Reading a minibinder interface, mutation by mutation

The target is a PIN domain-containing protein from Spirochaetales: MIAYFDSSILLAILFNEERQDEAYSYWSDATTKVSSILLKIETIISLRRMYELNKKKLNSSWLSEKTKELDEYLAEINYRIIDEEMEQFIYLKKELSKCRSLDAIHIATALMYRENNNNENIKLYSFDNAMHELAVHYKFGTNKI

The starting binder has 63 residues: RRRRMSDEIQRAIVDLLRLFIALGGGGDPDWLYDMLERFFRTTGDESLRQELRELIDLLREMA

Here is the predicted structure of the unmutated complex.
């Protein structure tokens, strides 16, 4: 089963948020994991920001250990870069201009993966409310709110 | 200009990439260089083109 993940799922796994076990179940259920290159960028930024905000409380090895852990998860994902085909896809799907800018990239990437899967549906997992609403709107299989 | 994502989306991506590079995320840069170079060649916004040039130069300094 192919699943598209946004950063909210991976960050839940890493930081023991209330939903860690749920997020990991979606991760484990997927045999093929896909996302936009934005996921890599967003999760690394979030990890570094979390360190900067909390570094007085964190031990000296925290960043290196969490970076290694994150890199292991990131290595399991197949990424799509943001290329001319993506730009053309977004241009032609004018309804995507109503999304938050980065959500437009995520949803377009998920739509392109579904089209490349012979239009057989894929999962789109996200704990972000706006992304979840988009997943429902475009009829992806998805998680509970 | 036709067949191009909106300037708002491009700017959001470039802003994210600026932060990513500033935080040391450019350690294996091939996909990053390719994406920055393509945006640089294709943008019609001279302000964005200048920002992209600065990011490409910064990434080269870090390598």
């Amino acid at each position: 089963m192919i699943a598209y993940f946004d950063s909210s799922i991976l960050l839940a796994i890493l930081f023991n948020e209330e939903r860690q076990d749920e997020a990991y179940s979606y991760w484990s259920d997927a045999t093929t994991k896909v996302s936009s290159i934005l996921l890599k960028i967003e999760t690394i930024i979030s990890l570094r920001r979390m360190y900067e905000l909390n570094k007085k409380k964190l031990n000296s090895s925290w960043l290196s250990e969490k970076t290694k852990e994150l890199d292991e998860y990131l290595a399991e994902i197949n990424y799509r870069i943001i290329d001319e085909e993506m730009e053309q896809f977004i241009y032609l799907k004018k309804e995507l201009s109503k999304c938050r800018s980065l959500d437009a990239i995520h949803i377009a990437t998920a739509l392109m993966y579904r089209e490349n899967n012979n239009n057989e549906n894929i999962k789109l997992y996200s704990f972000d409310n706006a992304m979840h609403e988009l997943a429902v709107h475009y009829k992806f299989g998805t998680n509970k709110i | 200009r036709r067949r191009r994502m909106s300037d708002e989306i491009q700017r959001a991506i470039v802003d994210l990439l600026r932060l990513f590079i500033a935080l040391g995320g450019g350690g294996d840069p091939d996909w990053l260089y390719d994406m920055l170079e393509r945006f640089f060649r294709t943008t019609g916004d001279e302000s964005l083109r200048q920002e992209l040039r600065e990011l490409i130069d910064l990434l080269r300094e870090m390598a």

The target's site is mostly helical. Its Ile37, Ile41, Ile44, Ile45, Ile82, Ile90, Leu102 and Ile105 offer a hydrophobic surface, with Arg48 and Arg49 toward one end and Glu84, Glu87 and Tyr91 toward the other. The binder meets it with its first and second helices, and all mutations are in the binder. Every structure and change in binding here is computed, not measured.

True or false: M35F with R38L would cost the starting design some predicted binding. In the second helix, Met35 rests on target Ile37 and Ile82. Arg38 touches target Asp83, hydrogen-bonds to the Ile82 backbone and forms a salt bridge with Glu87.

Result: True, and the predicted loss is large. No reliable bound arrangement emerges. A bulky ring may fit poorly at 35, and leucine cannot make arginine's polar contacts, but the effects cannot be separated.

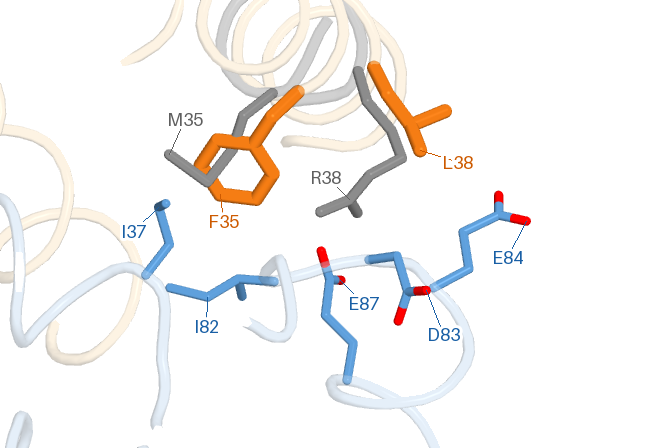
M35F and R38L laid onto the earlier pose near target Ile37, Ile82 and Glu87, with old side chains gray, new ones orange and target residues blue. In every panel, a dashed line is a polar contact in that particular model; the text counts only contacts that most of the models share.

How does predicted affinity change with D34R? Asp34, in the second helix, makes no lasting contact with the target.

Result: Predicted affinity falls. Arg34 finds no steady partner either, while binder Arg38 trades its bonds to target Ile82 and Glu87 for a salt bridge with Glu84. The new positive charge may disturb its neighbor a turn away.

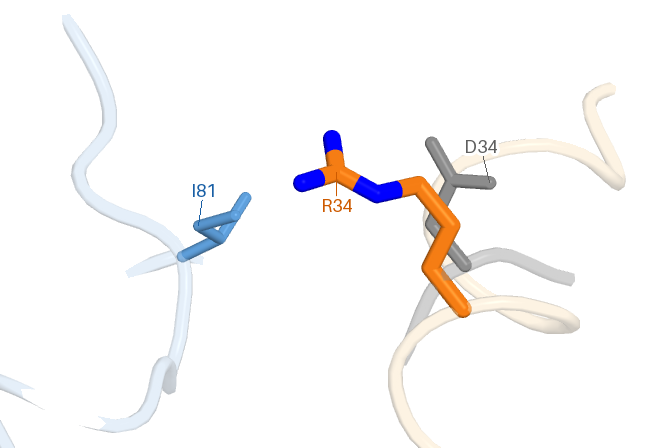
D34R near target Ile81.

Suppose the starting design acquires L23E and F39E: which way would modelled binding move? Leu23, late in the first helix, lies against target Ile45 and Arg48, with a backbone hydrogen bond to the latter. Phe39, in the second helix, touches target Ile82.

Result: Downward, most likely, and far. The complex cannot be modelled with confidence. Charges beside hydrophobic side chains are probably costly, though either mutation could be responsible.

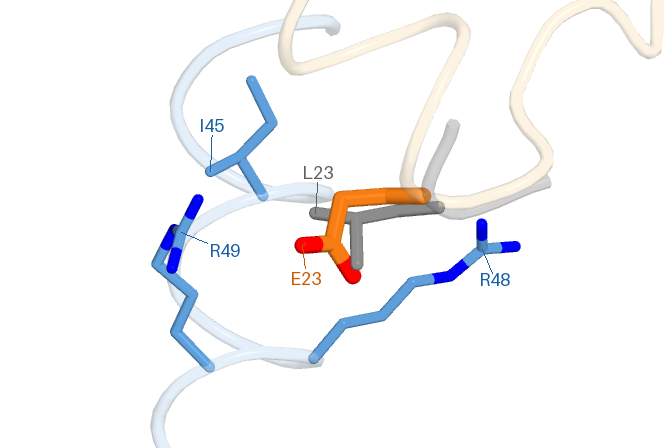
L23E beside target Ile45, Arg48 and Arg49.

Would you expect L19Q to help the binder engage the target? Leu19 sits in the first helix against target Ile45.

Result: Yes, it is predicted to help, and L19Q is kept. Gln19 only grazes Ile45. Binder Leu16 gains contact with target Glu42, while binder Ile13 loses Ile82. With target Arg49 nearby, this position plausibly suits a polar side chain.

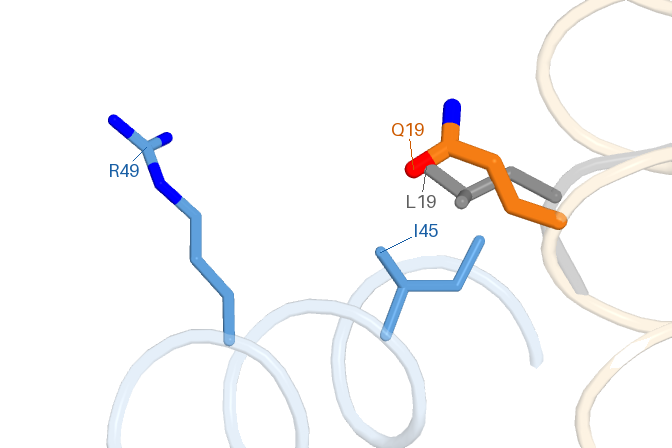
L19Q beside target Ile45 and Arg49.

With M5R and R38E, would the best design so far lose grip in the model? Met5, early in the first helix, touches target Glu87 and Ile90. Arg38 retains its bonds to target Ile82 and Glu87 and touches Asp83 and Glu84.

Result: No, its predicted grip stays about the same, and the pair is not kept. Arg5 still touches Ile90 and hydrogen-bonds to the backbone of target Leu96 and Cys99, while Glu38 sits near the like-charged Glu84. A gain may offset a loss, or both may matter little.

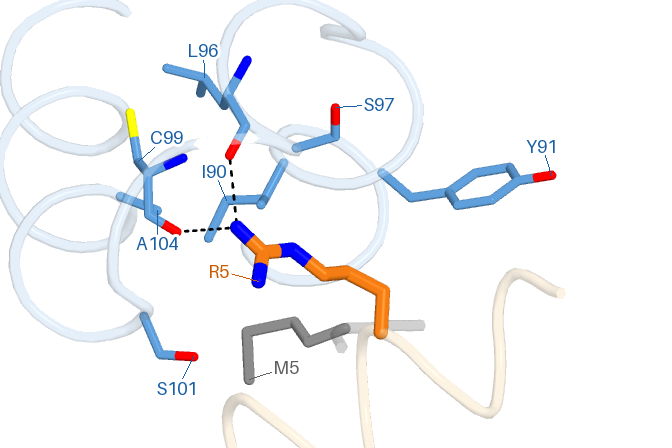
M5R among target Ile90, Leu96 and Cys99.

True or false: A12L would cost the binder predicted binding. Ala12, in the first helix, touches target Leu102.

Result: True, much of the predicted binding is lost. Leu12 reaches both target Ser101 and Leu102, but binder Ile9, Leu16 and Arg38 each lose a contact. The space probably accommodates only a small residue, so a larger one displaces its neighbors.

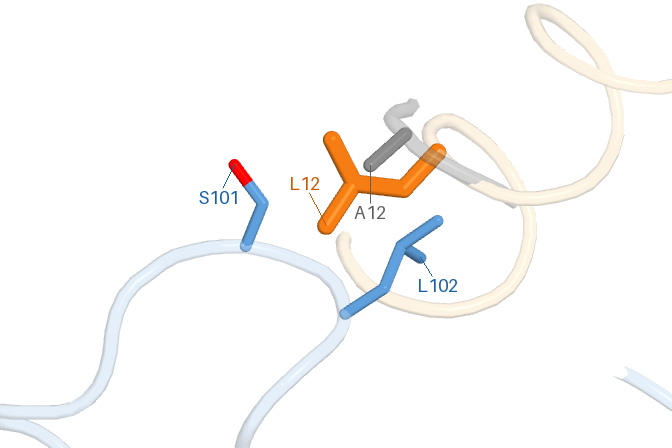
A12L against target Ser101 and Leu102.

What happens to predicted affinity with Q19I and W31L? Gln19 brushes target Ile45, and Trp31, in the second helix, now lies against target Ile37 and Ile81.

Result: Predicted affinity falls sharply, and no dependable pose is found. Losing the polar group at 19 or the aromatic ring at 31 could explain it.

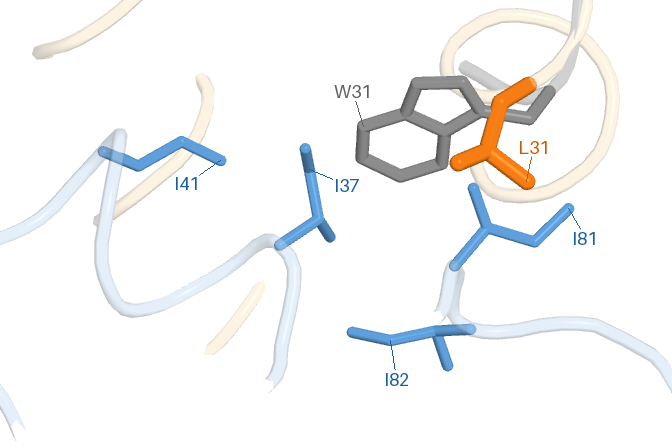
W31L laid onto the earlier pose near target Ile37, Ile41, Ile81 and Ile82.

If the best design so far acquires R2Q and F20M, where does modelled binding go? Arg2, at the start of the first helix, has no steady target partner. Phe20, farther along, covers target Ile41, Ile44 and Ile45.

Result: Upward, most likely, and both mutations carry forward. Gln2 meets target Gln88 and Tyr91, and Met20 covers the same isoleucines. Binder Met5 shifts from target Glu87 toward Tyr91 and Ser97, and binder Ser6 hydrogen-bonds to Glu87. Flexible methionine may let the helix settle better, though this pair cannot assign credit.

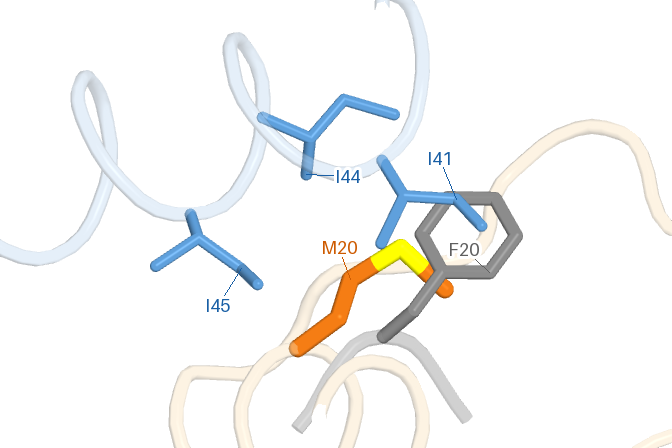
F20M against target Ile41, Ile44 and Ile45.

Would you expect Q19E with W31Y to help engagement? In the current model, Gln19 hydrogen-bonds to target Arg49, and Trp31 touches target Ile37, Lys40 and Ile41.

Result: Yes, the prediction improves, and both are kept. Glu19 lies on Ile45 and forms a salt bridge with Arg49, while the smaller Tyr31 stays against Lys40. The charge pair is an appealing explanation, but tyrosine may contribute too.

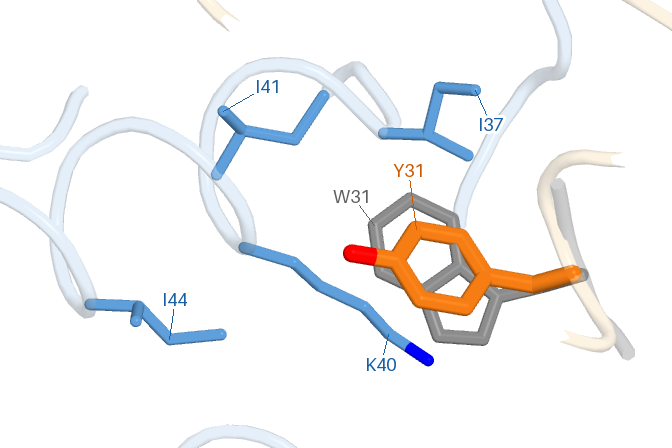
W31Y near target Ile37, Lys40 and Ile41.

Would a variant with Q2F and E8D lose predicted grip? Gln2 rests on target Tyr91, and Glu8, also in the first helix, skims target Ser101.

Result: Yes, its predicted grip loosens. Phe2 makes no lasting contact, and Asp8 still only skims Ser101. The lost Tyr91 contact may matter, as may aspartate's weaker tendency to form a helix.

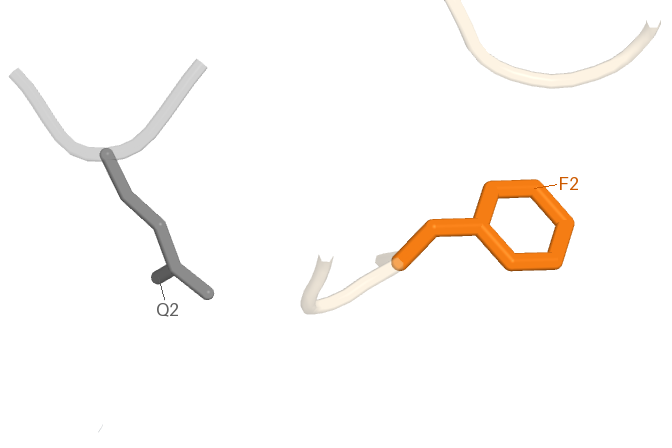
Q2F with the old binder laid onto the new pose, and no target residue close enough to draw.

True or false: M20F, restoring the original residue, would cost predicted binding. Met20 sits on target Ile41, Ile44 and Ile45.

Result: True, predicted binding is lost. Phe20 touches the same residues, so the contacts alone do not explain it. This isolated change does favor methionine, perhaps because it molds to branched side chains better than a rigid ring does.

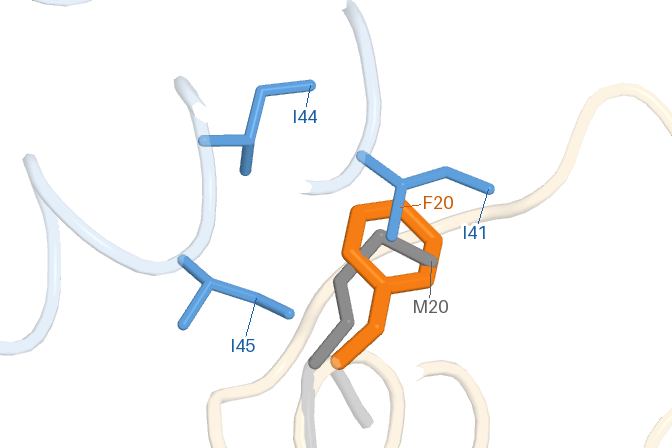
M20F against target Ile41, Ile44 and Ile45.

How does predicted affinity respond to M5F? Met5 now contacts target Ile90, Tyr91 and Ser97.

Result: Predicted affinity drops steeply. Phe5 keeps Ile90 and Ser97 but loses Tyr91. The ring may sit awkwardly in this particular design, although that small contact change hardly explains so large a fall.

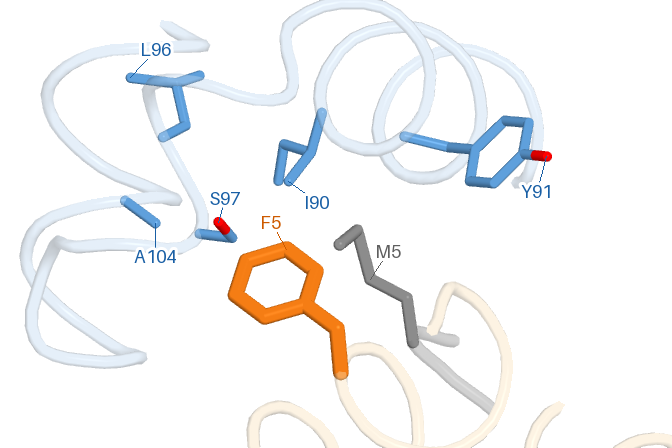
M5F among target Ile90, Tyr91 and Ser97.

Give the best design so far Q10R and R38S: which way does modelled binding move? Gln10, in the first helix, hydrogen-bonds to target Glu87. Arg38 forms a salt bridge with that same glutamate, bonds to the Ile82 backbone and touches Asp83 and Glu84.

Result: Upward, most likely, and both are adopted. Arg10 takes over the Glu87 salt bridge, and Ser38 has no steady contact. Binder Leu32, Phe39 and Thr42 gain contacts with target Ile41, Ile82 and Glu84, respectively. Together, the mutations may preserve the charge pair while letting the second helix sit closer.

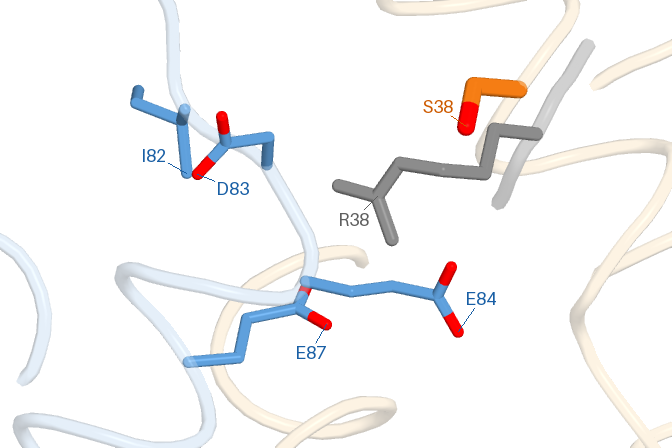
R38S near target Ile82, Asp83, Glu84 and Glu87.

Would you expect E8K with L23Q to help engagement? Glu8 grazes target Ser101. Leu23 touches target Ile45, Arg48 and Arg49, and its backbone bonds to Arg48.

Result: No, predicted engagement seems unaffected, and neither is kept. Lys8 only brushes target Ser97 and Ser101, Gln23 touches just Arg48, and binder Leu32 and Thr42 lose their contacts. Both positions may be peripheral enough to tolerate these polar residues.

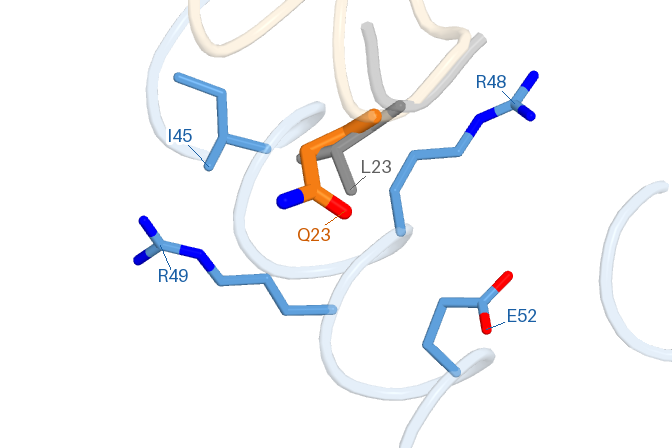
L23Q near target Ile45, Arg48 and Arg49.

Would L23I with D34R loosen the modelled grip? Leu23 spans target Ile45, Arg48 and Arg49, while Asp34 still has no steady partner.

Result: Yes, the predicted grip loosens. Ile23 keeps Ile45 and Arg48, backbone bond included, but loses Arg49, and binder Thr42 leaves target Glu84. Arg34 again finds no partner. D34R is suspect, having hurt alone, but Arg38 is now gone, so disturbing that residue cannot explain both results.

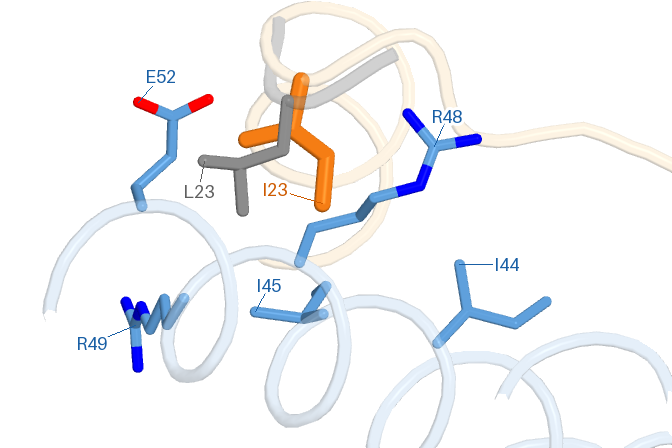
L23I near target Ile45, Arg48 and Arg49.

True or false: I9L with L23I would cost predicted binding. Ile9, in the first helix, contacts target Glu87, Ile90 and Ile105, and Leu23 lies on target Ile45, Arg48 and Arg49.

Result: True, predicted binding declines. Leu9 trades Glu87 for target Ser101 and Leu102, and Ile23 trades Arg49 for Ile44. Binder Gln2 and Met5 lose target Tyr91, and Ser6 loses its bond to Glu87, while binder Arg3 and Arg4 pick up Tyr91 and Glu84, respectively. The start of the helix seems to shift, perhaps unfavorably.

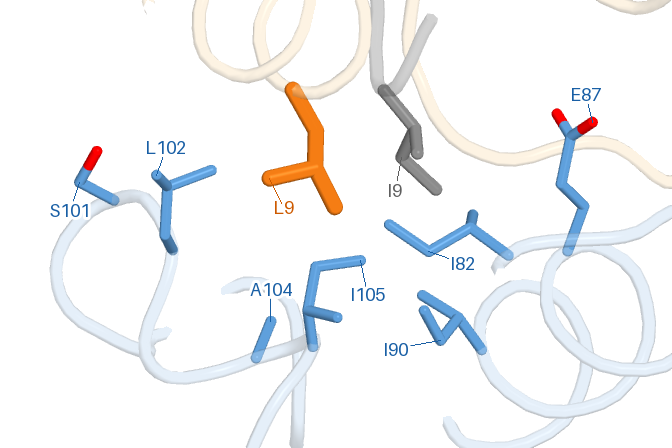
I9L among target Glu87, Ile90, Ser101, Leu102 and Ile105.

What do M5F and I9L together do to predicted affinity? Met5 touches target Ile90 and Tyr91, and Ile9 touches target Glu87, Ile90 and Ile105.

Result: Predicted affinity holds about steady, and the pair is set aside. Phe5 reaches Ile90, Tyr91 and Ser97, while Leu9 exchanges Ile90 for Ser101. Phenylalanine is tolerated here despite its earlier penalty, so its effect apparently depends on the surrounding binder residues.

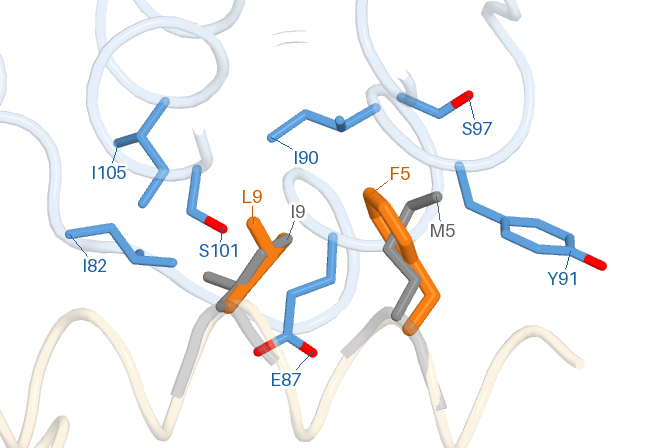
M5F and I9L near target Glu87, Ile90, Tyr91 and Ile105.

If the best design so far takes on E8S and L16W, where does modelled binding head? Glu8 brushes target Ser101, while Leu16, midway along the first helix, nestles among target Ile41, Ile45 and Leu102.

Result: Downward, most likely, and by a lot. The model yields no trustworthy pose. Tryptophan is probably too large for this central spot, though serine's contribution is not isolated.

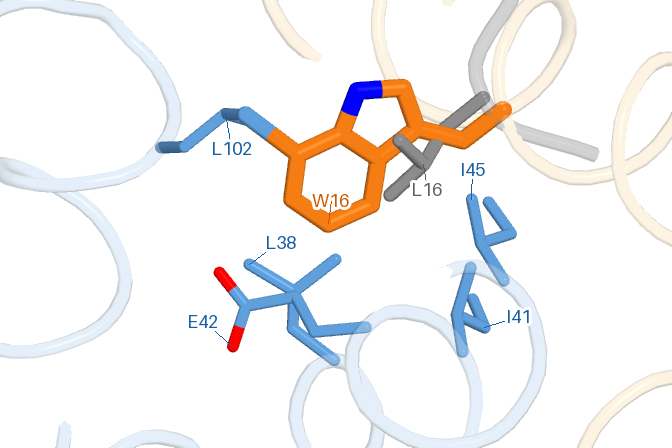
L16W among target Ile41, Ile45 and Leu102.

Would you expect M5F with L23I to help engagement? Met5 rests on target Ile90 and Tyr91, and Leu23 on target Ile45, Arg48 and Arg49.

Result: No, predicted engagement is about unchanged, and neither is kept. Phe5 holds both partners, while Ile23 keeps the arginines and the backbone bond but loses Ile45. Binder Ile9 and Thr42 each lose a contact. Phe5 is again tolerated without I9L, which suggests that the adopted Q10R and R38S may have eased its fit.

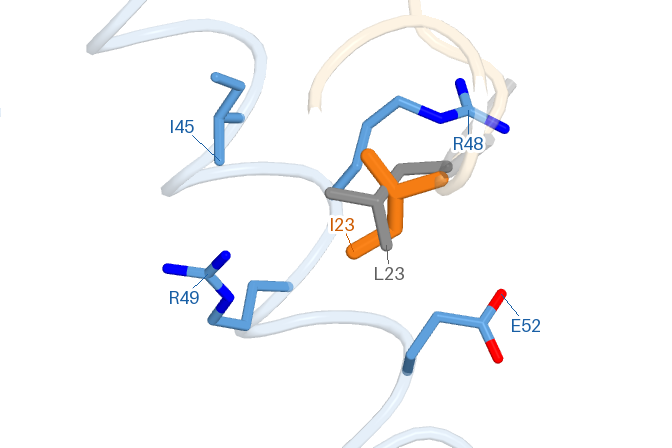
L23I beside target Ile45, Arg48 and Arg49.

The best design overall carries R2Q, Q10R, L19E, F20M, W31Y and R38S. It is predicted to bind far better than the start, with a confidently modelled interface: RQRRMSDEIRRAIVDLLREMIALGGGGDPDYLYDMLESFFRTTGDESLRQELRELIDLLREMA

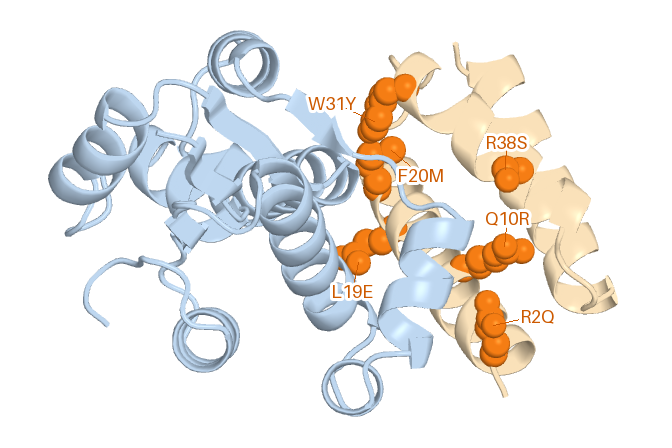
The whole final complex, with the target pale blue, the binder pale orange and side chains that differ from the start as orange spheres.

What, then, does this target want? The predictions favor a hydrophobic stripe of moderate-sized residues on the binder's first helix. Ile9 and Ile13 cover target Ile105 and, between them, Ile90 and Ile82. Leu16, Leu17 and Met20 cluster around target Ile41, with methionine preferred to phenylalanine at 20 and a small alanine at 12. On the second helix, Tyr31, Leu32, Met35 and Phe39 cover target Ile37, Lys40, Ile41 and Ile82, though none was tested alone.

At the edges, the predictions favor polar partners. Binder Glu19 pairs with target Arg49, and the backbone of binder Leu23 and Gly24 bonds to Arg48. Binder Arg10 and Ser6 engage target Glu87, with a small serine sufficing at 38, while Gln2 and Met5 rest on target Tyr91.

The predictions argue against leucine at binder position 12 and arginine at 34, and show no advantage for phenylalanine at 5. With less certainty, since these changes came in pairs, they also disfavor more bulk at 16 or 35, losing the ring at 31, and glutamates at 23 and 39.